Antibody Fv designs against UPF0102 protein SAMN04488242_1074

The target was this sequence from the Actinomycetes UPF0102 protein SAMN04488242_1074: MVRLGKVSRALGNHGERCAARYLETLGLEIVERNWRCPRGELDIVAFDPAEDTLVFVEVKTRSGPGFGSPLEAITYAKARRLYQLALLWLGSSGRRARHIRVDGVGVLFGGGAPQISHIRGIAS

The starting Fv was: VH: EVQLLESGGGLVQPGGSLRLSCAASGFTFSDSSFSWVRQAPGKGLEWVSSIRRVRGRTYYADSVKGRFTISRDNSKNTLYLQMNSLRAEDTAVYYCAREGLLSRNSEEDEPVWGQGTTVTVSS VL: QAVLTQPASLSASPGASASLTCTLRSGISVFNKDIYWYQQKPGSPPQYLLRYLSDLAKQQGSGVPSRFSGSKDASANAGILLISGLQSEDEADYYCMINLPKGNVFGGGTKLTVL

Backbone model:
Amino acid sequence: MVRLGKVSRALGNHGERCAARYLETLGLEIVERNWRCPRGELDIVAFDPAEDTLVFVEVKTRSGPGFGSPLEAITYAKARRLYQLALLWLGSSGRRARHIRVDGVGVLFGGGAPQISHIRGIAS
Amino acid sequence: EVQLLESGGGLVQPGGSLRLSCAASGFTFSDSSFSWVRQAPGKGLEWVSSIRRVRGRTYYADSVKGRFTISRDNSKNTLYLQMNSLRAEDTAVYYCAREGLLSRNSEEDEPVWGQGTTVTVSS
Amino acid sequence: QAVLTQPASLSASPGASASLTCTLRSGISVFNKDIYWYQQKPGSPPQYLLRYLSDLAKQQGSGVPSRFSGSKDASANAGILLISGLQSEDEADYYCMINLPKGNVFGGGTKLTVL
Repeated sequence: MVRLGKVSRALGNHGERCAARYLETLGLEIVERNWRCPRGELDIVAFDPAEDTLVFVEVKTRSGPGFGSPLEAITYAKARRLYQLALLWLGSSGRRARHIRVDGVGVLFGGGAPQISHIRGIAS
Repeated sequence: EVQLLESGGGLVQPGGSLRLSCAASGFTFSDSSFSWVRQAPGKGLEWVSSIRRVRGRTYYADSVKGRFTISRDNSKNTLYLQMNSLRAEDTAVYYCAREGLLSRNSEEDEPVWGQGTTVTVSS
Repeated sequence: QAVLTQPASLSASPGASASLTCTLRSGISVFNKDIYWYQQKPGSPPQYLLRYLSDLAKQQGSGVPSRFSGSKDASANAGILLISGLQSEDEADYYCMINLPKGNVFGGGTKLTVL
């Protein structure tokens, strides 16, 4: 259904905004969002100045009960593919850092404030 | 043209102190991270301490925590290592190094080492 | 348990190839580690040779001959420095290094002898 697709896209966009704000509370700077290239997409590119690290964040959003953590959708194979996209982003961006890290952030909407889960370094 | 020049080494008794300096030129000092790396006579390389280019966060090897302090003065393009409570096992050549960065393949982002300054801790 | 393990010595003939390994401790994956390689001759400071994160992210040091190259052996959890066409001037100590979040770590070094 077109309306269901729009609601799902709106929920995903809201989840990504929540994830970005969460990352900012950790002291990360949001560098880029929704970067695309022929080989795929990156949801959030952030910079951790304390660690001199570019952090590439995959965001998964869910609502309602009955399923596992949103982060269950991020397989090891997906995480390694995100790392390769991160290297392509680095090569095109002109940015510099000591480290690159791939993280997952899950956003669960239920009956209140969104619940955030965060796995650091899922491609390590 | 890129240069790192260490100074301040010498002979010191156990328990003494020294301050090493590393004068830098030929690159943007404030946009670089640095390390001190030491090498005892006949031994391998040992990382001692680092200071990050962003926010100046510092890191230390367990063997020197609480005794050594790394610092930088961006206005003087100079890196420092304050060494207190020196021990015989701190005897080494101390190198200043600009740390490498992940980037496009650029000469400005590769590591650079100084020539070293010798610290001898002996009774 | 050492974080990086290198064989203490290696010998090879002029014109041959030498494969120098840098094995990471169990629990630290080589996959996402930027492996730095340094050469040191007696009486001199270390010199940067190259770094290897992947074929998409690697760097040859300025003036370093192309016969020096980096790679990884994922099954061995190791970084590799390959020196082809060995020359007598390649006789030196070779160190690997990685950046960890709380500091840097050097391997113990490999003394390469060219006989």

HC and LC mark the binder's heavy and light chains, each numbered sequentially. All structures and binding outcomes were computed rather than measured.

The site centered on a target loop, Arg96 to Arg98, and the strand after it. HC Asp31 and Asp109 formed salt bridges with target Arg96, HC Glu99 paired with target Arg98, and HC Leu101 and Leu102 lay along this stretch. CDR-H2 met the target between Phe47 and Asp52, while CDR-L1 and CDR-L2 covered a helical face bearing Arg80, Tyr83 and Leu87. Each design was made from, and compared with, the best one so far, called the baseline.

1. The LC Leu100Asp design was predicted to lose much of the baseline's affinity. This CDR-L3 leucine had no stable contact with the target, yet the aspartate version could not be placed with confidence. The contacts did not explain the loss, though a charge may have disturbed hydrophobic packing within the antibody.

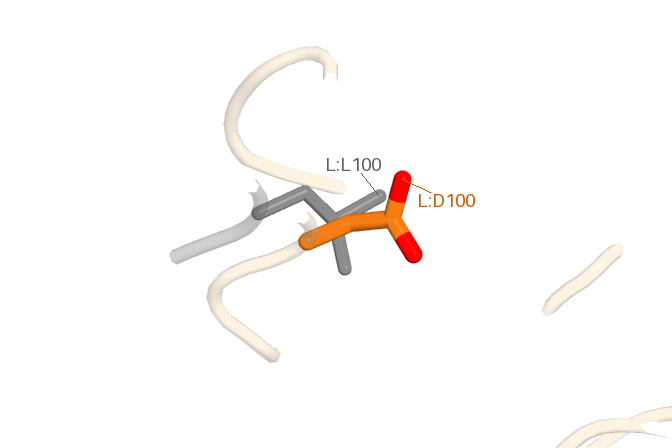
LC Leu100Asp, with the old side chain gray and the new one orange; target residues, blue in the close-ups, are too distant to appear here. Here and below, any dashes link polar atoms that lie close in one sampled model; a bond that most other predictions lack is treated as absent in the text.

2. With HC Glu99Asp and LC Asn99Gln, the design performed far worse than the baseline in the predictions. Both original residues held target Arg98, the glutamate by a salt bridge and the asparagine by a hydrogen bond, and the latter also touched target His99. No reliable complex emerged. Both functional groups were preserved, so altered reach at either position was a plausible cause.

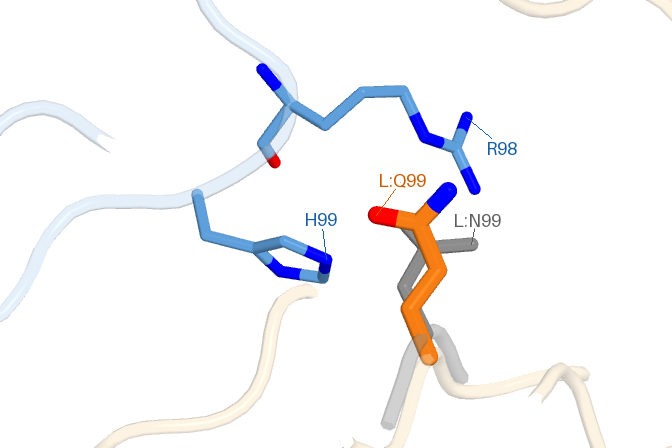
LC Asn99Gln, overlaid on the baseline pose, with target Arg98 and His99.

3. Pairing HC Glu99Asp with HC Leu102Val was strongly unfavorable for predicted binding. HC Leu102 had made a backbone hydrogen bond with target Ala97 and rested against Arg98, His99 and Ile100. The variant's placement was uncertain. A shorter, beta-branched valine might have filled that space poorly, or the aspartate might have fallen short of target Arg98.

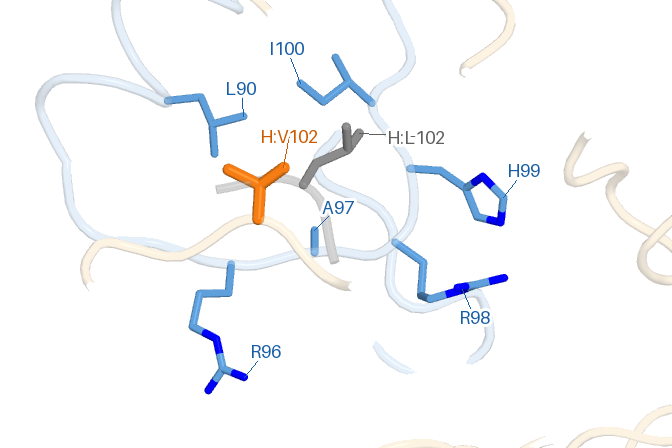
HC Leu102Val, overlaid on the baseline pose, with target Leu90 and Arg96 through Ile100.

4. When HC Glu99Gln and LC Phe31Ser were applied, predicted binding went down sharply. The first removed the charge facing target Arg98, and the second removed a ring lying against target Arg80, Tyr83 and Ala123. With separate parts of the interface changed and no dependable pose, the loss could not be apportioned.

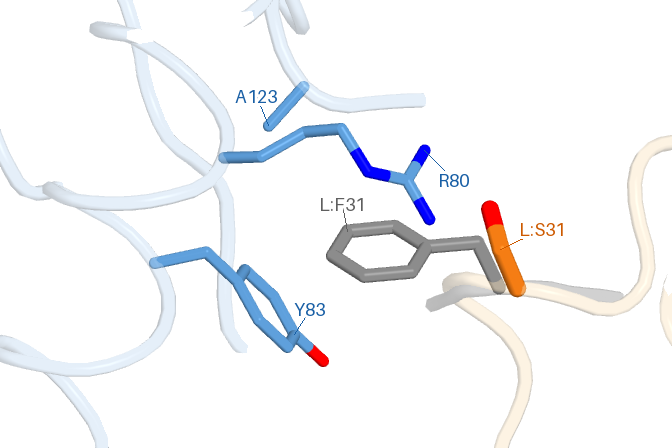
LC Phe31Ser, overlaid on the baseline pose, with target Arg80, Tyr83 and Ala123.

5. HC Arg104Ser was predicted to cost a great deal of affinity. The arginine had leaned on target Gly91, in a helix, without forming a salt bridge, and serine gave no well-defined complex. Glycine leaves a helix backbone exposed for a long side chain to cover, and serine was probably too short to do so.

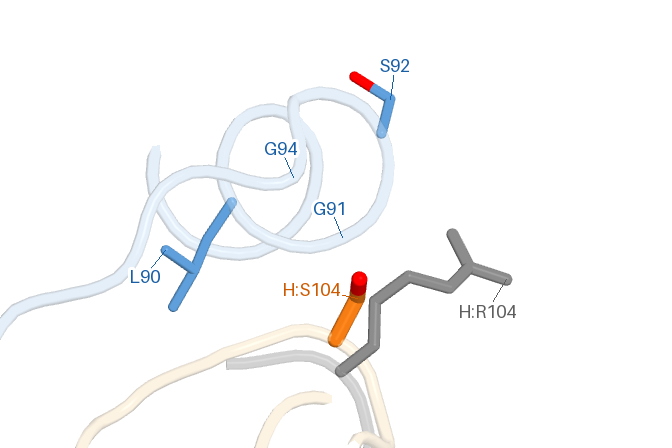
HC Arg104Ser beside target Leu90, Gly91, Ser92 and Gly94.

6. HC Glu99Gln alone performed far worse than the baseline in modelled binding. Glutamine has nearly the shape of glutamate but cannot form its salt bridge with target Arg98, and no trustworthy pose remained. This suggested that the charge itself mattered, and that its removal could have sufficed for the loss in design 4.

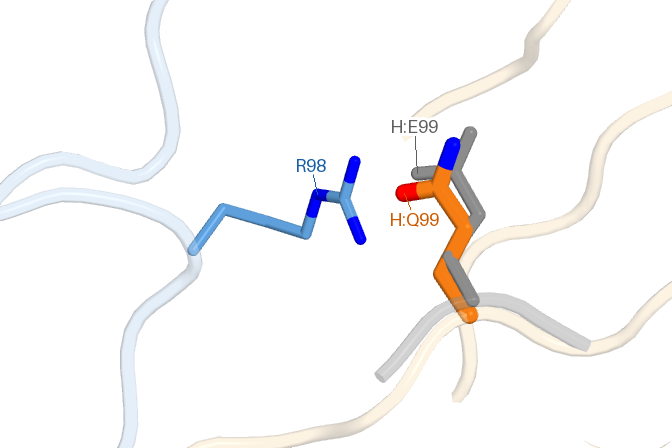
HC Glu99Gln, overlaid on the baseline pose, with target Arg98.

7. The computed effect of HC Ser103Asp with LC Asn104Asp was highly unfavorable for binding. The serine had only grazed target Leu90, Arg95 and Arg96, and the asparagine target Arg98. Although both new acids might have complemented the arginines, the complex was left unresolved. One or both may have lost contact with water without reaching a charged partner.

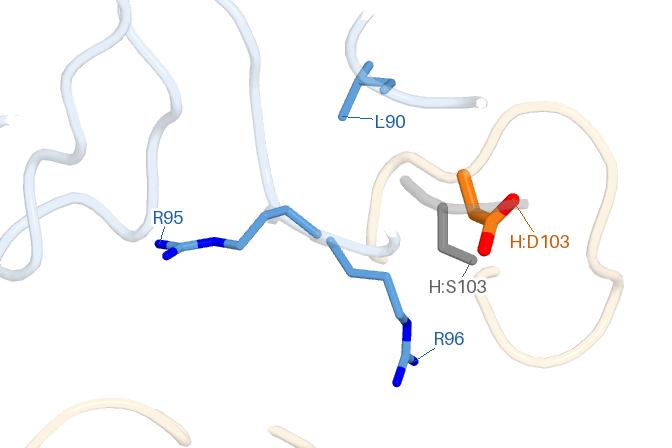
HC Ser103Asp near target Leu90, Arg95 and Arg96.

8. With HC Leu102Tyr and LC Leu100Ser in place, expected binding fell steeply. No convincing pose was obtained. Tyrosine may have been too bulky for the leucine's place against target Arg98, His99 and Ile100. However, LC Leu100 had already proved sensitive despite lacking a steady target contact, so either substitution could have been responsible.

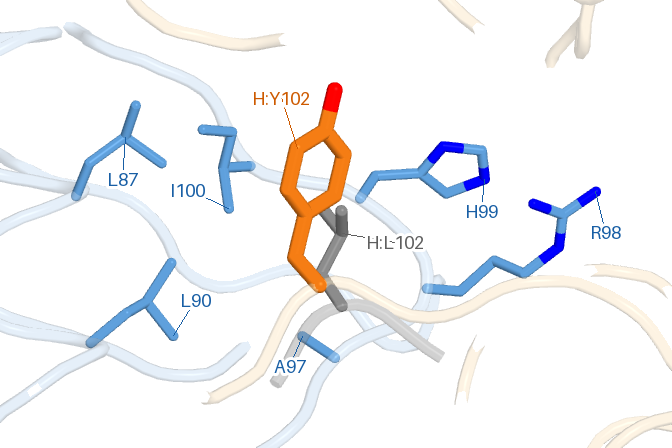
HC Leu102Tyr among target Leu87, Leu90 and Ala97 through Ile100.

9. The design with HC Glu99Tyr and HC Ser103Arg was predicted to lose affinity heavily. Tyrosine removed the acid paired with target Arg98, while arginine put a positive charge where serine had skimmed target Arg95 and Arg96. Either could have worsened the electrostatic match, but the model was too uncertain to show new contacts.

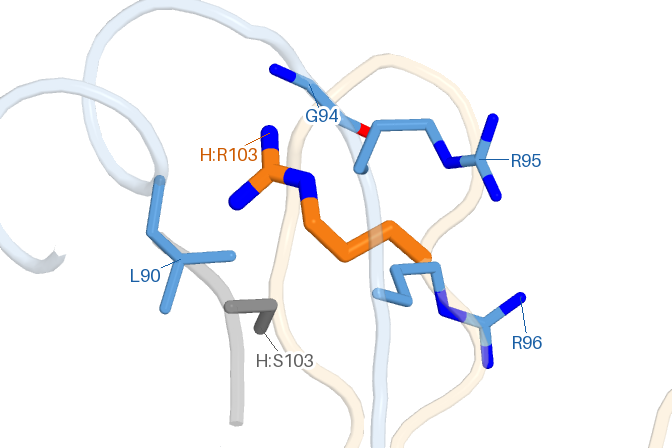
HC Ser103Arg, overlaid on the baseline pose, with target Leu90, Gly94, Arg95 and Arg96.

10. LC Leu100Thr fared far worse than the baseline in predicted binding. As in design 1, replacing a leucine with no persistent target contact left no credible complex. Threonine is neutral, so charge could not explain both results. A role for the larger hydrophobic side chain in supporting the binding loops would fit aspartate, serine and threonine alike.

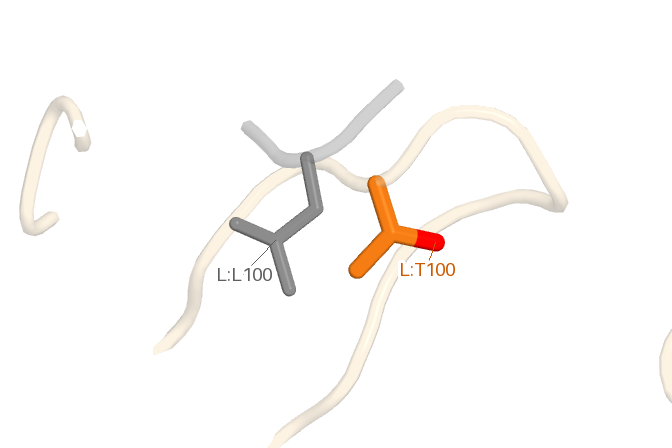
LC Leu100Thr, with no target residue near enough to be drawn.

11. HC Arg57Lys with LC Phe31Tyr was very unfavorable for modelled binding. The arginine had rested on target Ala50, and the phenylalanine on target Arg80, Tyr83 and Ala123. Both substitutions were conservative, yet the Fv had no clear position afterward. The added hydroxyl may have fitted poorly against the helix, but its effect was not isolated.

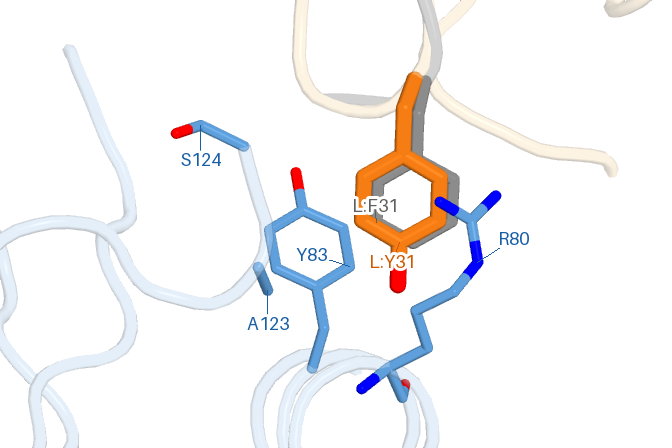
LC Phe31Tyr, overlaid on the baseline pose, with target Arg80, Tyr83, Ala123 and Ser124.

12. When HC Asp31Tyr and LC Pro101Met were introduced, predicted binding dropped a long way. The aspartate had formed a salt bridge with target Arg96, and the proline had just brushed target Glu51. No reliable pose resulted. Loss of the charge pair or a change in CDR-L3 shape could have contributed. The starting Fv remained the baseline.

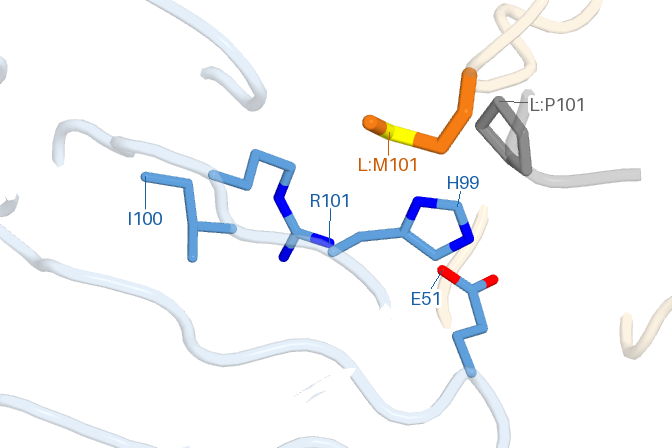
LC Pro101Met with target Glu51, His99, Ile100 and Arg101.

13. The design with HC Arg57Met and HC Arg104Lys was predicted to gain affinity and became the baseline. Lysine kept the contact with target Gly91, consistent with a need for length there, while methionine touched target Ala50 more lightly than arginine had. Elsewhere, HC Val54 gained packing against target Asp52, and HC Tyr59 lost its hydrogen bond to target Glu51. CDR-H2 may have settled differently, but neither substitution could be credited alone.

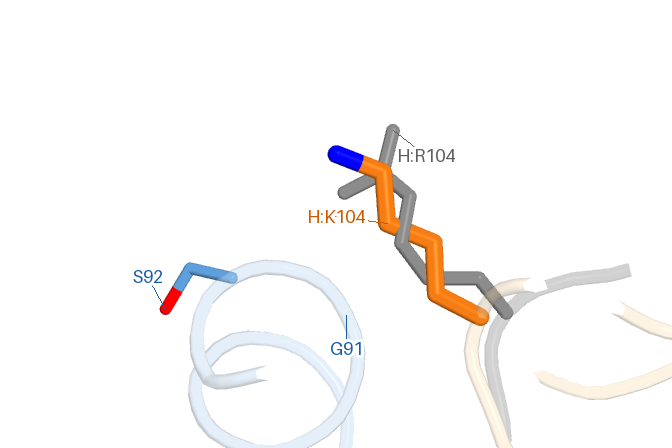
HC Arg104Lys beside target Gly91 and Ser92.

14. HC Met57Arg with LC Leu53Ile performed far worse than the new baseline in the predictions. The methionine had made only glancing contact with target Ala50, whereas the leucine had sat against target Tyr83. The variant could not be placed reliably. Since the starting Fv had accommodated HC Arg57, isoleucine's different branching was a reasonable suspect, though the reversion may also have contributed.

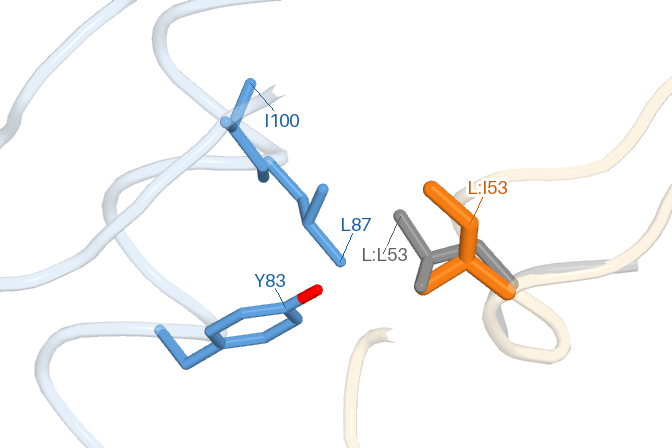
LC Leu53Ile, overlaid on the baseline pose, with target Tyr83, Leu87 and Ile100.

15. LC Pro101Ile was favorable for predicted binding and was carried forward. In the baseline, proline had scarcely reached target Arg98. Isoleucine packed against target Glu51 and His99, spanning the acidic loop and the central strand, and LC Leu56 gained contact with target Leu88. The larger aliphatic side chain probably filled space that proline had left open, perhaps helped by a freer backbone.

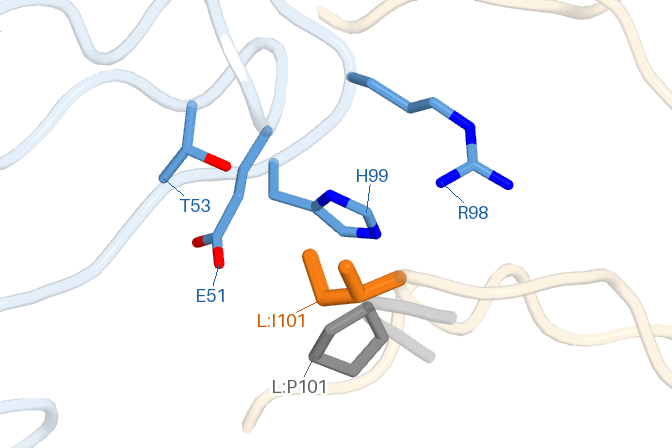
LC Pro101Ile with target Glu51, Thr53, Arg98 and His99.

16. With HC Lys104His and LC Ile101Trp applied, computed binding went down greatly, and the baseline stood. The lysine had lightly touched target Leu90, Gly91 and Ser93, and the isoleucine had fitted against target Glu51 and His99. No secure pose was found. Tryptophan may have overfilled that space, or histidine may have lacked lysine's reach and charge.

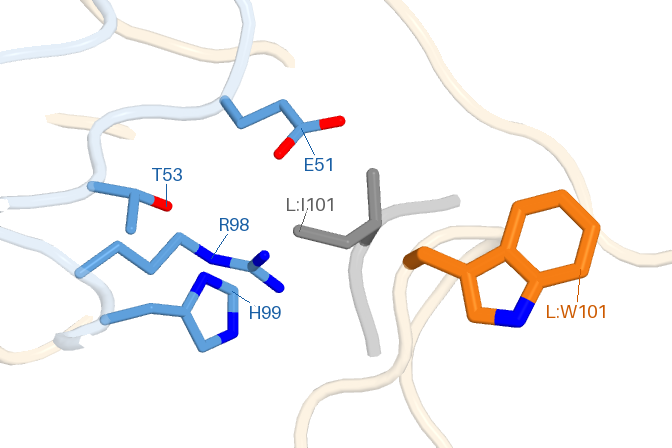
LC Ile101Trp, overlaid on the baseline pose, with target Glu51, Thr53, Arg98 and His99.

17. The design with HC Ser103Ile and LC Asn32Asp was predicted to gain affinity, and both substitutions were kept. In this baseline the serine already lay against target Arg96, and isoleucine retained that contact with more nonpolar surface. The asparagine had only skimmed target Tyr83, whereas aspartate packed against it and hydrogen-bonded to target Ser124, which lost its contact with LC Phe31. Either the added surface or the new bond could have supplied the gain.

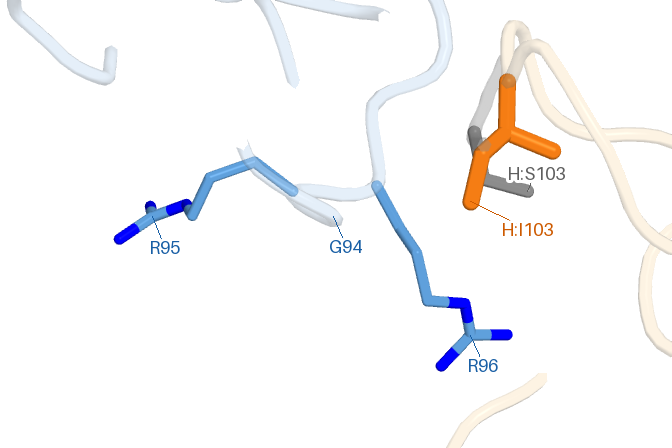
HC Ser103Ile with target Gly94, Arg95 and Arg96.

Design 17 was the best overall, with a confidently modelled interface and far better predicted binding than the start. It carried HC Arg57Met, Ser103Ile and Arg104Lys, together with LC Asn32Asp and Pro101Ile.

Its sequence was: VH: EVQLLESGGGLVQPGGSLRLSCAASGFTFSDSSFSWVRQAPGKGLEWVSSIRRVRGMTYYADSVKGRFTISRDNSKNTLYLQMNSLRAEDTAVYYCAREGLLIKNSEEDEPVWGQGTTVTVSS VL: QAVLTQPASLSASPGASASLTCTLRSGISVFDKDIYWYQQKPGSPPQYLLRYLSDLAKQQGSGVPSRFSGSKDASANAGILLISGLQSEDEADYYCMINLIKGNVFGGGTKLTVL

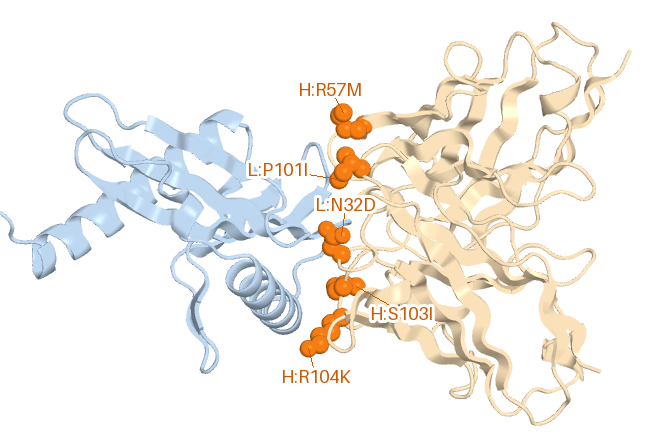
The whole final complex, with the target pale blue, the binder pale orange and side chains that differ from the start as orange spheres.

The predictions favored a binder built around target Arg96 and Arg98. In the final complex, target Arg98 had a salt bridge to HC Glu99 and hydrogen bonds to LC Asn104 and the backbones of LC Leu100 and Gly103. HC Asp109 paired with target Arg96, HC Leu101 and Leu102 covered the loop and strand, and HC Arg53 paired with target Asp52. On the helical face, LC Phe31 and Leu56 supplied aromatic and aliphatic packing.

Single substitutions gave the firmest predicted preferences: a negative charge at HC 99, best supplied by glutamate; a long side chain such as arginine or lysine at HC 104; leucine at LC 100; and isoleucine at LC 101. Methionine at HC 57, isoleucine at HC 103 and aspartate at LC 32 were favored only as members of pairs.

The predictions argued against neutralizing HC Glu99, shortening HC 104 to serine, or putting a small polar residue at LC 100. Paired designs, with less certainty, also disfavored resizing HC Leu102, charging HC 103, replacing LC Phe31 or Leu53, and placing tryptophan at LC 101. Overall, they favored keeping the charge pairs with the target's arginines intact and adding closely fitted packing around them.